# Editing a nanobody against a phage tail terminator

The target was a tail terminator protein from an unclassified Caudoviricetes phage, possibly a single domain of it. All structures and outcomes described here were computed, and none was measured in an experiment.

Target sequence: MIEGFFRERLEVAFPQLKWSENNYVEQDHTGTIYKEAGGTPDIYETGLQFPYYMVFIRSSDFDLAQRAAEGSVEIFHRMKEEEYTNYNGDTYEIIFIEATADATRIGRDESLMEWSSNFKVTLRRKNT

Starting nanobody (VHH): QVQLVESGGGLVQAGGSLRLACIASGRTDSIYIMAWFRQAPGKEREFVAAIDWSGDTMYYGESVKGRFTISRDNAKNTVYLQMNRLKPEDTAVYFCAAGTGRFMFGLFRGDADFWGQGTQVTVSS

In silico complex, binder last:
């Protein structure tokens, strides 16, 4: 869907992290964009969808982990009226992005700090 | 209230292929995600792959990415794991799992609501 929209911008903002999409990655200095499960297929006449995304950060640089999670909220919260075409050629109108909470420390896995930021996106698929 | 039944395990030579199936039955209307895990002797259970209810989003563990493919038959409450380029390291009991929550990181760590009994996959060299 629009995982790449998040990843592309976060790669620029936080090049110290190795970014991926929807893969379970356990390495140090990584960020991953997850589409949360249970997103509803478009069953409404408006074509609107409300997918949820998580930006997950794992790093032994504790300050970097926090900065990347908080920074992703600053970048994406209240972003409006963007267009994104994914690798498959599907085009989406991104109407609004909202953080569903402040950046959150999830926990600690040995020497690695884990942080997340969570977003609700309002979008419409535009393929014609 | 949800039953998961795996099939398709067996013995195969290295480089070969197998296809596992998992059929969900019972109160399946609350399931958001279906997944495969595996456990080799003496090792912790490991996330293999998952697919969300819509079939649009697939998730993979690093060790299987590019070799395994998860898919869903929308009509049959059935999830498949196509395993190609099998290695002796893939030898394990493979478990089907289902989640009613949307939190993917919890699922990757084995936080699933329903589990199958498992099917043995053995890869010989």
């Amino acid at each position: 869907m629009i995982e790449g929209f998040f990843r592309e911008r976060l790669e620029v903002a936080f090049p110290q992290l190795k970014w991926s999409e929807n893969n379970y990655v356990e390495q140090d200095h990584t960020g991953t964009i997850y589409k949360e499960a249970g997103g509803t297929p478009d069953i409404y006449e408006t074509g609107l969808q409300f997918p949820y995304y998580m930006v997950f950060i794992r790093s032994s640089d504790f300050d970097l982990a926090q900065r990347a999670a908080e920074g992703s909220v600053e970048i994406f919260h209240r972003m409006k009226e963007e267009e994104y075409t994914n690798y498959n050629g599907d085009t989406y109108e991104i109407i609004f992005i909202e953080a569903t909470a402040d950046a959150t420390r999830i926990g600690r896995d040995e020497s690695l700090m884990e942080w997340s930021s969570n977003f609700k996106v309002t979008l419409r698929r535009k393929n014609t | 209230q949800v039953q998961l039944v795996e099939s398709g395990g067996g013995l195969v030579q290295a480089g070969g292929s197998l296809r596992l199936a998992c059929i969900a039955s019972g109160r399946t209307d609350s399931i958001y995600i279906m997944a495969w895990f595996r456990q080799a002797p003496g090792k912790e259970r490991e996330f293999v792959a998952a697919i969300d209810w819509s079939g649009d989003t697939m998730y993979y563990g690093e060790s299987v990415k590019g070799r395994f493919t998860i898919s869903r038959d929308n009509a049959k409450n059935t999830v498949y794991l196509q395993m190609n380029r099998l290695k002796p390291e893939d030898t394990a009991v493979y478990f089907c799992a289902a989640g009613t929550g949307r939190f993917m990181f919890g699922l990757f760590r084995g936080d699933a609501d329903f589990w199958g009994q498992g099917t043995q996959v053995t890869v010989s060299s």

Residues are numbered sequentially along each chain, not by an antibody scheme. Each variant was compared with the baseline, the best design up to that point.

In the starting model, the binder's CDR3 laid Phe103, Phe105 and Phe108 against target Met54, Phe56, Tyr24 and Tyr34, while its Arg109 formed salt bridges with target Asp109 and Glu114. The binder's CDR2 met the strand at target Lys35, and its framework ran along the loop carrying target Asn23 and Tyr24.

## 1. D52N+Y59G

The variant D52N+Y59G was classified as reducing predicted affinity. In the binder's CDR2, Asp52 had formed a salt bridge with target Lys35, while Tyr59 had rested on target Asn22 and hydrogen-bonded to the Lys35 backbone. The edits removed both a charge and a ring. The variant could not be placed reliably, and neither edit could be blamed alone.

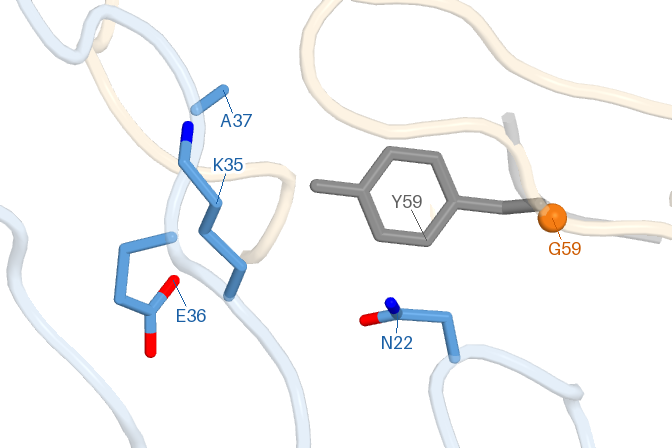
Y59G, with the variant laid onto the earlier pose, shows the old side chain in gray, the new residue in orange and target Asn22, Lys35, Glu36 and Ala37 in blue. Dashes in these pictures mark polar contacts in a single prediction; the description keeps to bonds found in a majority of the models.

## 2. D52E

D52E was predicted to be unfavorable for binding. The binder's Asp52 had touched target Ala37 as well as pairing with Lys35. Glutamate kept the charge but added a methylene, and the pose became uncertain, suggesting that charge alone was not enough here.

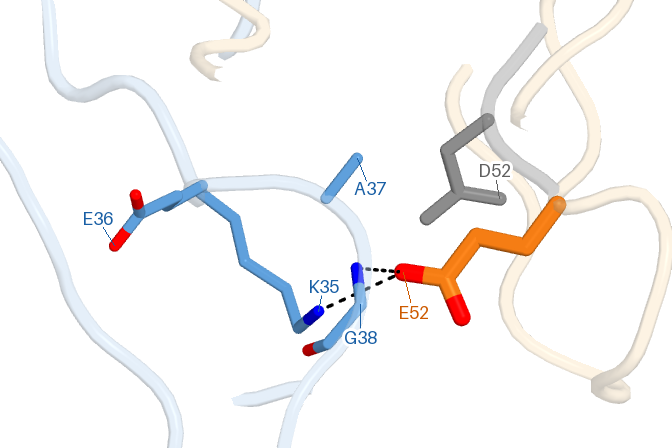
D52E is shown beside target Lys35, Glu36, Ala37 and Gly38.

## 3. R102S+F108Y

After R102S+F108Y, the binder showed a predicted loss in affinity. In CDR3, Arg102 had leaned on target Ala37, and Phe108 on target Tyr24 and Tyr34. Serine shortened the first side chain and tyrosine added a polar hydroxyl to the second. No dependable pose emerged to show which mattered.

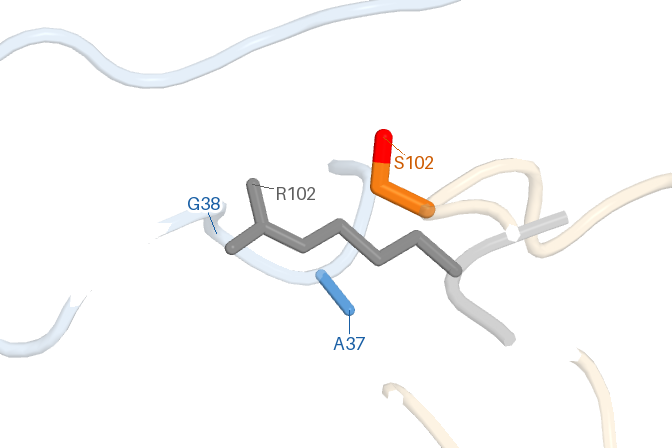
R102S is shown near target Ala37 and Gly38.

## 4. F105A

Owing to F105A, the modelled complex weakened. The binder's CDR3 Phe105 had sat against target Phe56. Alanine's methyl group probably covered too little of that hydrophobic surface, although the variant's placement was too uncertain to confirm this.

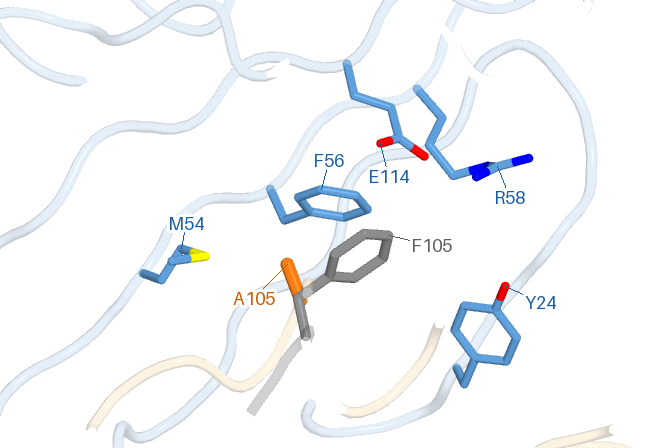
F105A is shown with target Tyr24, Met54, Phe56, Arg58 and Glu114.

## 5. Y59W+R102Y

For the Y59W+R102Y variant, predicted binding was weaker than the baseline's. Tryptophan put a larger ring with no hydroxyl where the binder's Tyr59 had met target Asn22 and Lys35. Tyrosine replaced the flexible, charged Arg102 beside target Ala37. The pose was unresolved, and the two effects could not be separated.

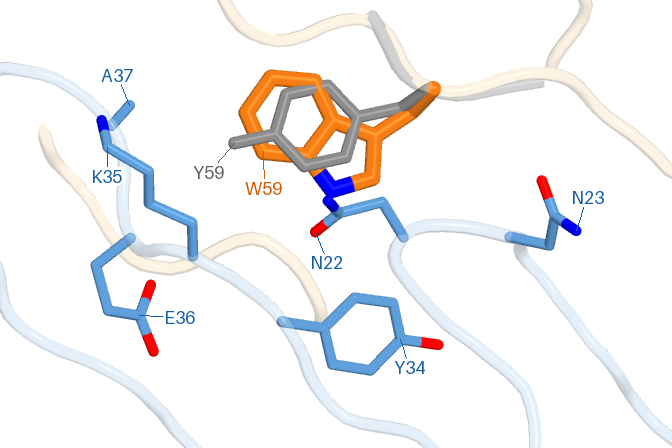
Y59W, with the variant laid onto the earlier pose, is shown among target Asn22, Asn23, Tyr34 and Lys35.

## 6. I33V

I33V was classified as enhancing predicted affinity. In the binder's CDR1, Ile33 had pressed against target Ala37, whereas the shorter valine only grazed it. The binder's Asp52 also lost its contact with Ala37. These reduced contacts did not explain the gain. I33V was carried into the baseline.

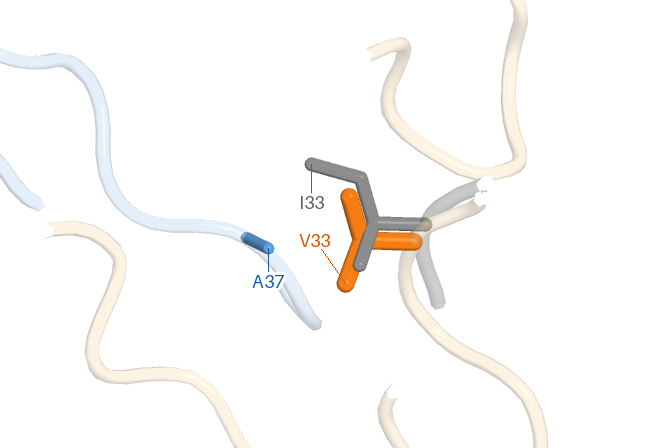
I33V is shown next to target Ala37.

## 7. D52E

On the Val33 baseline, D52E was predicted to be strongly unfavorable for binding. The binder's Asp52 still held its salt bridge to target Lys35 in that baseline, and lengthening it again left no trustworthy pose. The shorter neighbor at binder position 33 did not make glutamate acceptable.

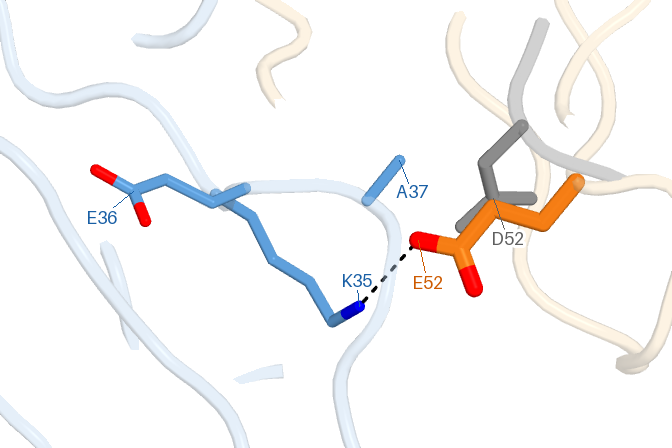
D52E is shown with target Lys35, Glu36 and Ala37.

## 8. F105I

After F105I, the binder showed a large predicted gain in affinity. Its Phe105 had been lying against target Tyr24 and Phe56, and isoleucine kept Phe56 while exchanging Tyr24 for Tyr34. Read alongside F105A, this suggested that the site needed hydrophobic bulk, and that a compact, branched side chain fitted between the target's rings better than another ring did. F105I joined the baseline.

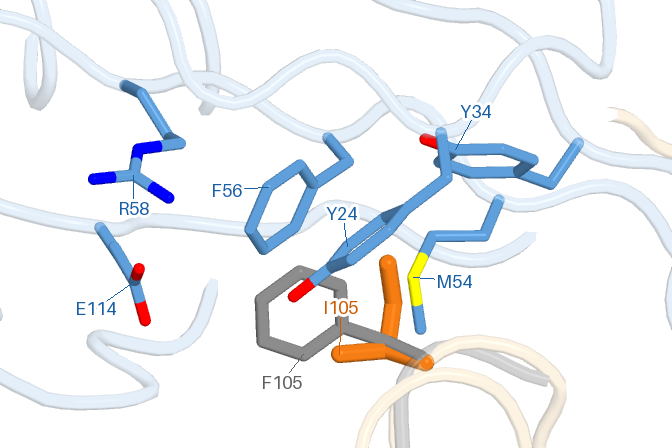
F105I is shown among target Tyr24, Tyr34, Met54 and Phe56.

## 9. Y59F

With Y59F, the modelled complex weakened sharply. The binder's Tyr59 had contacted target Asn22 and Lys35 and hydrogen-bonded to the Lys35 backbone. Phenylalanine lay against Asn22 and Tyr34 but made no such bond, and a backbone hydrogen bond between binder Arg102 and target Ala37 also disappeared. Since only the hydroxyl had been removed, it likely helped anchor CDR2 to the target strand.

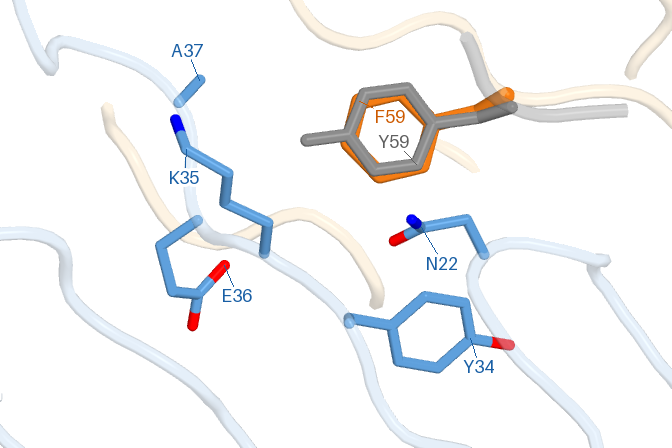
Y59F is shown beside target Asn22, Tyr34 and Lys35.

## 10. M58V+Y59H

The M58V+Y59H variant was predicted to bind far more weakly than the baseline. In the binder's CDR2, Met58 had only brushed target Asn22, whereas Tyr59 had bonded to the target's Lys35 backbone. Histidine can donate a hydrogen bond but has a shorter reach, making it the likelier cause. With paired edits and an unreliable pose, that remained an inference.

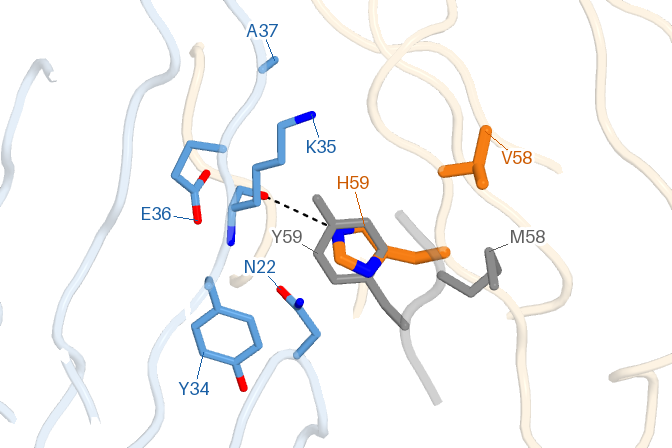
Y59H and M58V are shown near target Asn22, Tyr34 and Lys35.

## 11. V33Y

V33Y was classified as roughly neutral for predicted affinity. Where the binder's Val33 had scarcely reached target Ala37, tyrosine lay against it and hydrogen-bonded to its backbone. Binder Phe103 and Met104 gained contacts with target Ile106 and Tyr34, respectively. However, binder Thr57 and Tyr59 stopped resting on target Lys35, and binder Arg102 lost its backbone bond to Ala37. Gains and losses apparently cancelled, and the baseline kept Val33.

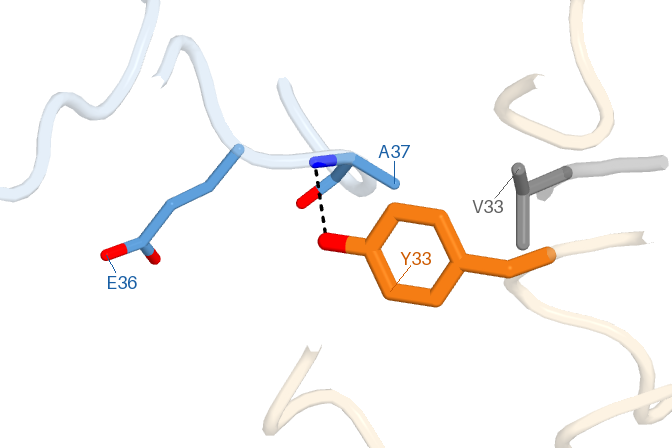
V33Y is shown with target Glu36 and Ala37.

## 12. M58T+M104L

M58T+M104L was predicted to be favorable for binding. The binder's Thr58, like the methionine before it, only skimmed target Asn22. In CDR3, Met104 had contacted target Glu36 and Ala37, with a backbone hydrogen bond to Glu36, whereas leucine made only light contact with target Tyr34, Lys35 and Glu36.

Nearby, binder Tyr32 and Asp52 gained hydrogen bonds to the backbones of target Ala37 and Gly38, respectively. Target Lys35 lost its salt bridge with binder Asp52 and its packing with binder Thr57 and Tyr59, but gained a hydrogen bond with Thr57. This rearrangement may have produced the gain, though neither edit could be credited alone. Both entered the baseline.

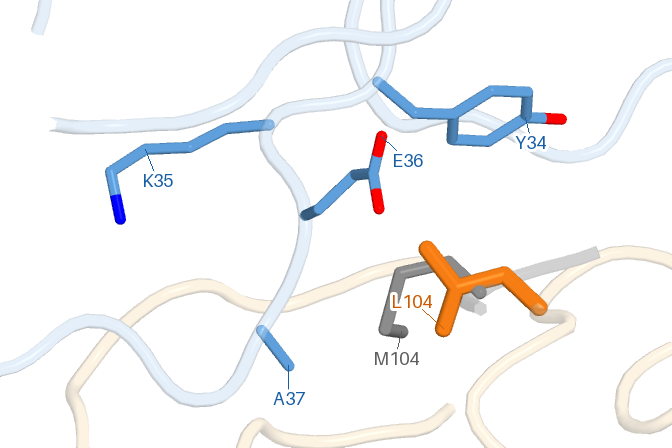
M104L is shown alongside target Tyr34, Lys35, Glu36 and Ala37.

## 13. L104T+F108Y

After L104T+F108Y, the binder showed a large predicted loss in affinity. Both edits added hydroxyls to CDR3, where Leu104 had lightly touched target Tyr34 through Glu36 and Phe108 had lain against target Tyr24 and Tyr34. No reliable pose resulted. F108Y had now appeared in two losing pairs, which cast suspicion on it without isolating it.

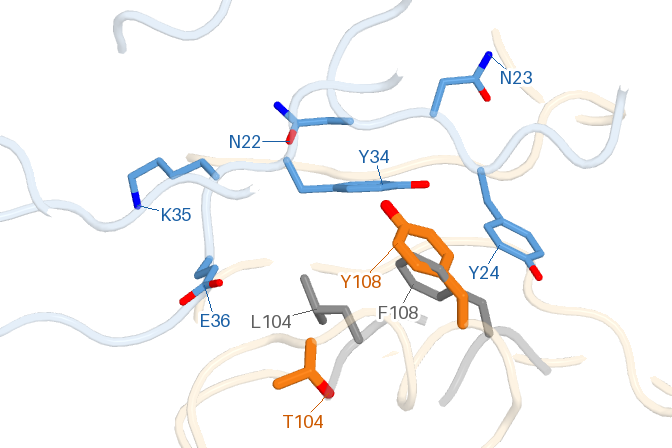
F108Y and L104T are shown with target Tyr24, Tyr34, Lys35 and Glu36.

## 14. D52E

Owing to D52E, the modelled complex weakened greatly on this baseline too. Glutamate kept the binder's contact with target Ala37 and its hydrogen bond to the Gly38 backbone, and restored the salt bridge to target Lys35. Binder Arg102 also gained a hydrogen bond to the Ala37 backbone. The contacts looked richer and did not account for the loss.

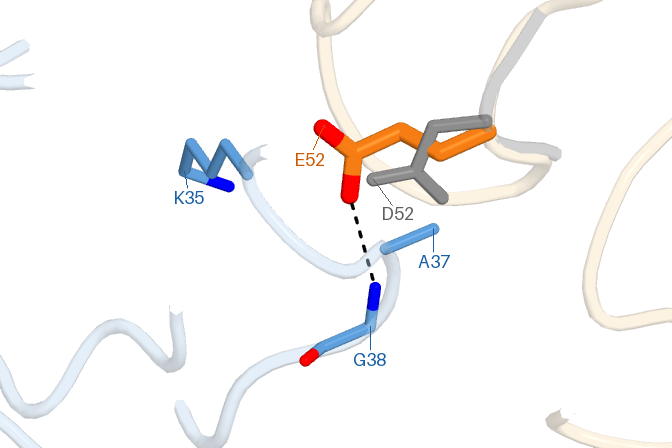
D52E is shown against target Lys35, Ala37 and Gly38.

## 15. F108P

For the F108P variant, predicted binding was far weaker than the baseline's. Proline removed the binder's aromatic ring from target Tyr24 and Tyr34 and constrained the CDR3 backbone. Either effect could have been responsible, and the variant could not be positioned with any certainty.

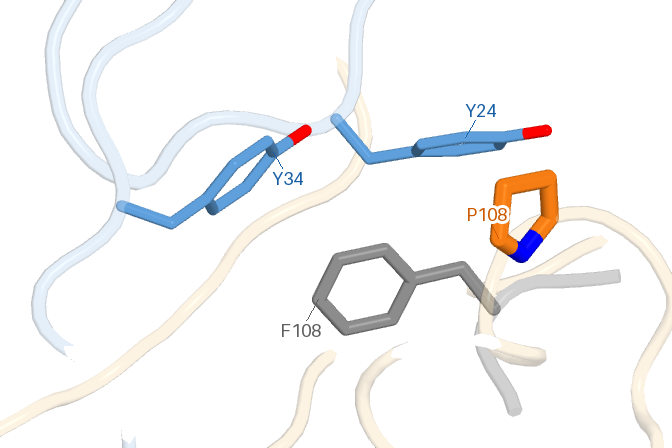
F108P, with the variant laid onto the earlier pose, is shown beside target Tyr24 and Tyr34.

## The resulting design

The best design came from variant 12 and carried I33V+M58T+M104L+F105I. It was predicted to bind far better than the start, and its interface was modelled with confidence.

Final sequence: QVQLVESGGGLVQAGGSLRLACIASGRTDSIYVMAWFRQAPGKEREFVAAIDWSGDTTYYGESVKGRFTISRDNAKNTVYLQMNRLKPEDTAVYFCAAGTGRFLIGLFRGDADFWGQGTQVTVSS

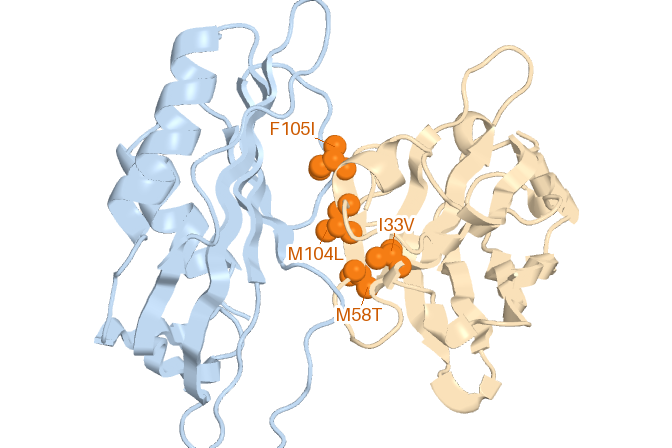
The whole final complex shows the target in pale blue, the binder in pale orange and the side chains that differ from the start as orange spheres.

## What this target wants from a binder

The predictions favored hydrophobic CDR3 side chains on the patch formed by target Tyr24, Tyr34, Met54 and Phe56. Binder position 105 did best with branched isoleucine, ahead of phenylalanine and alanine. Position 108 was best left as phenylalanine, since proline lost heavily and tyrosine appeared only in losing pairs.

Along target Lys35 through Gly38, the models favored hydrogen bonds, largely to the backbone, from binder Tyr32, Asp52, Thr57 and Tyr59. Position 59 needed its tyrosine hydroxyl, and position 52 preferred short aspartate. Valine or tyrosine served at binder position 33, while Thr58 and Leu104 were supported only as a pair. Binder Phe47, Tyr60 and Lys65 held target Asn22 through Tyr24, and binder Arg109 paired with target Glu114, though none of these was varied.

The predictions argued against glutamate at binder position 52, losing the hydroxyl at 59, alanine at 105 and proline at 108. They also cautioned against judging an edit by added contacts, since even a restored salt bridge came with a large predicted loss.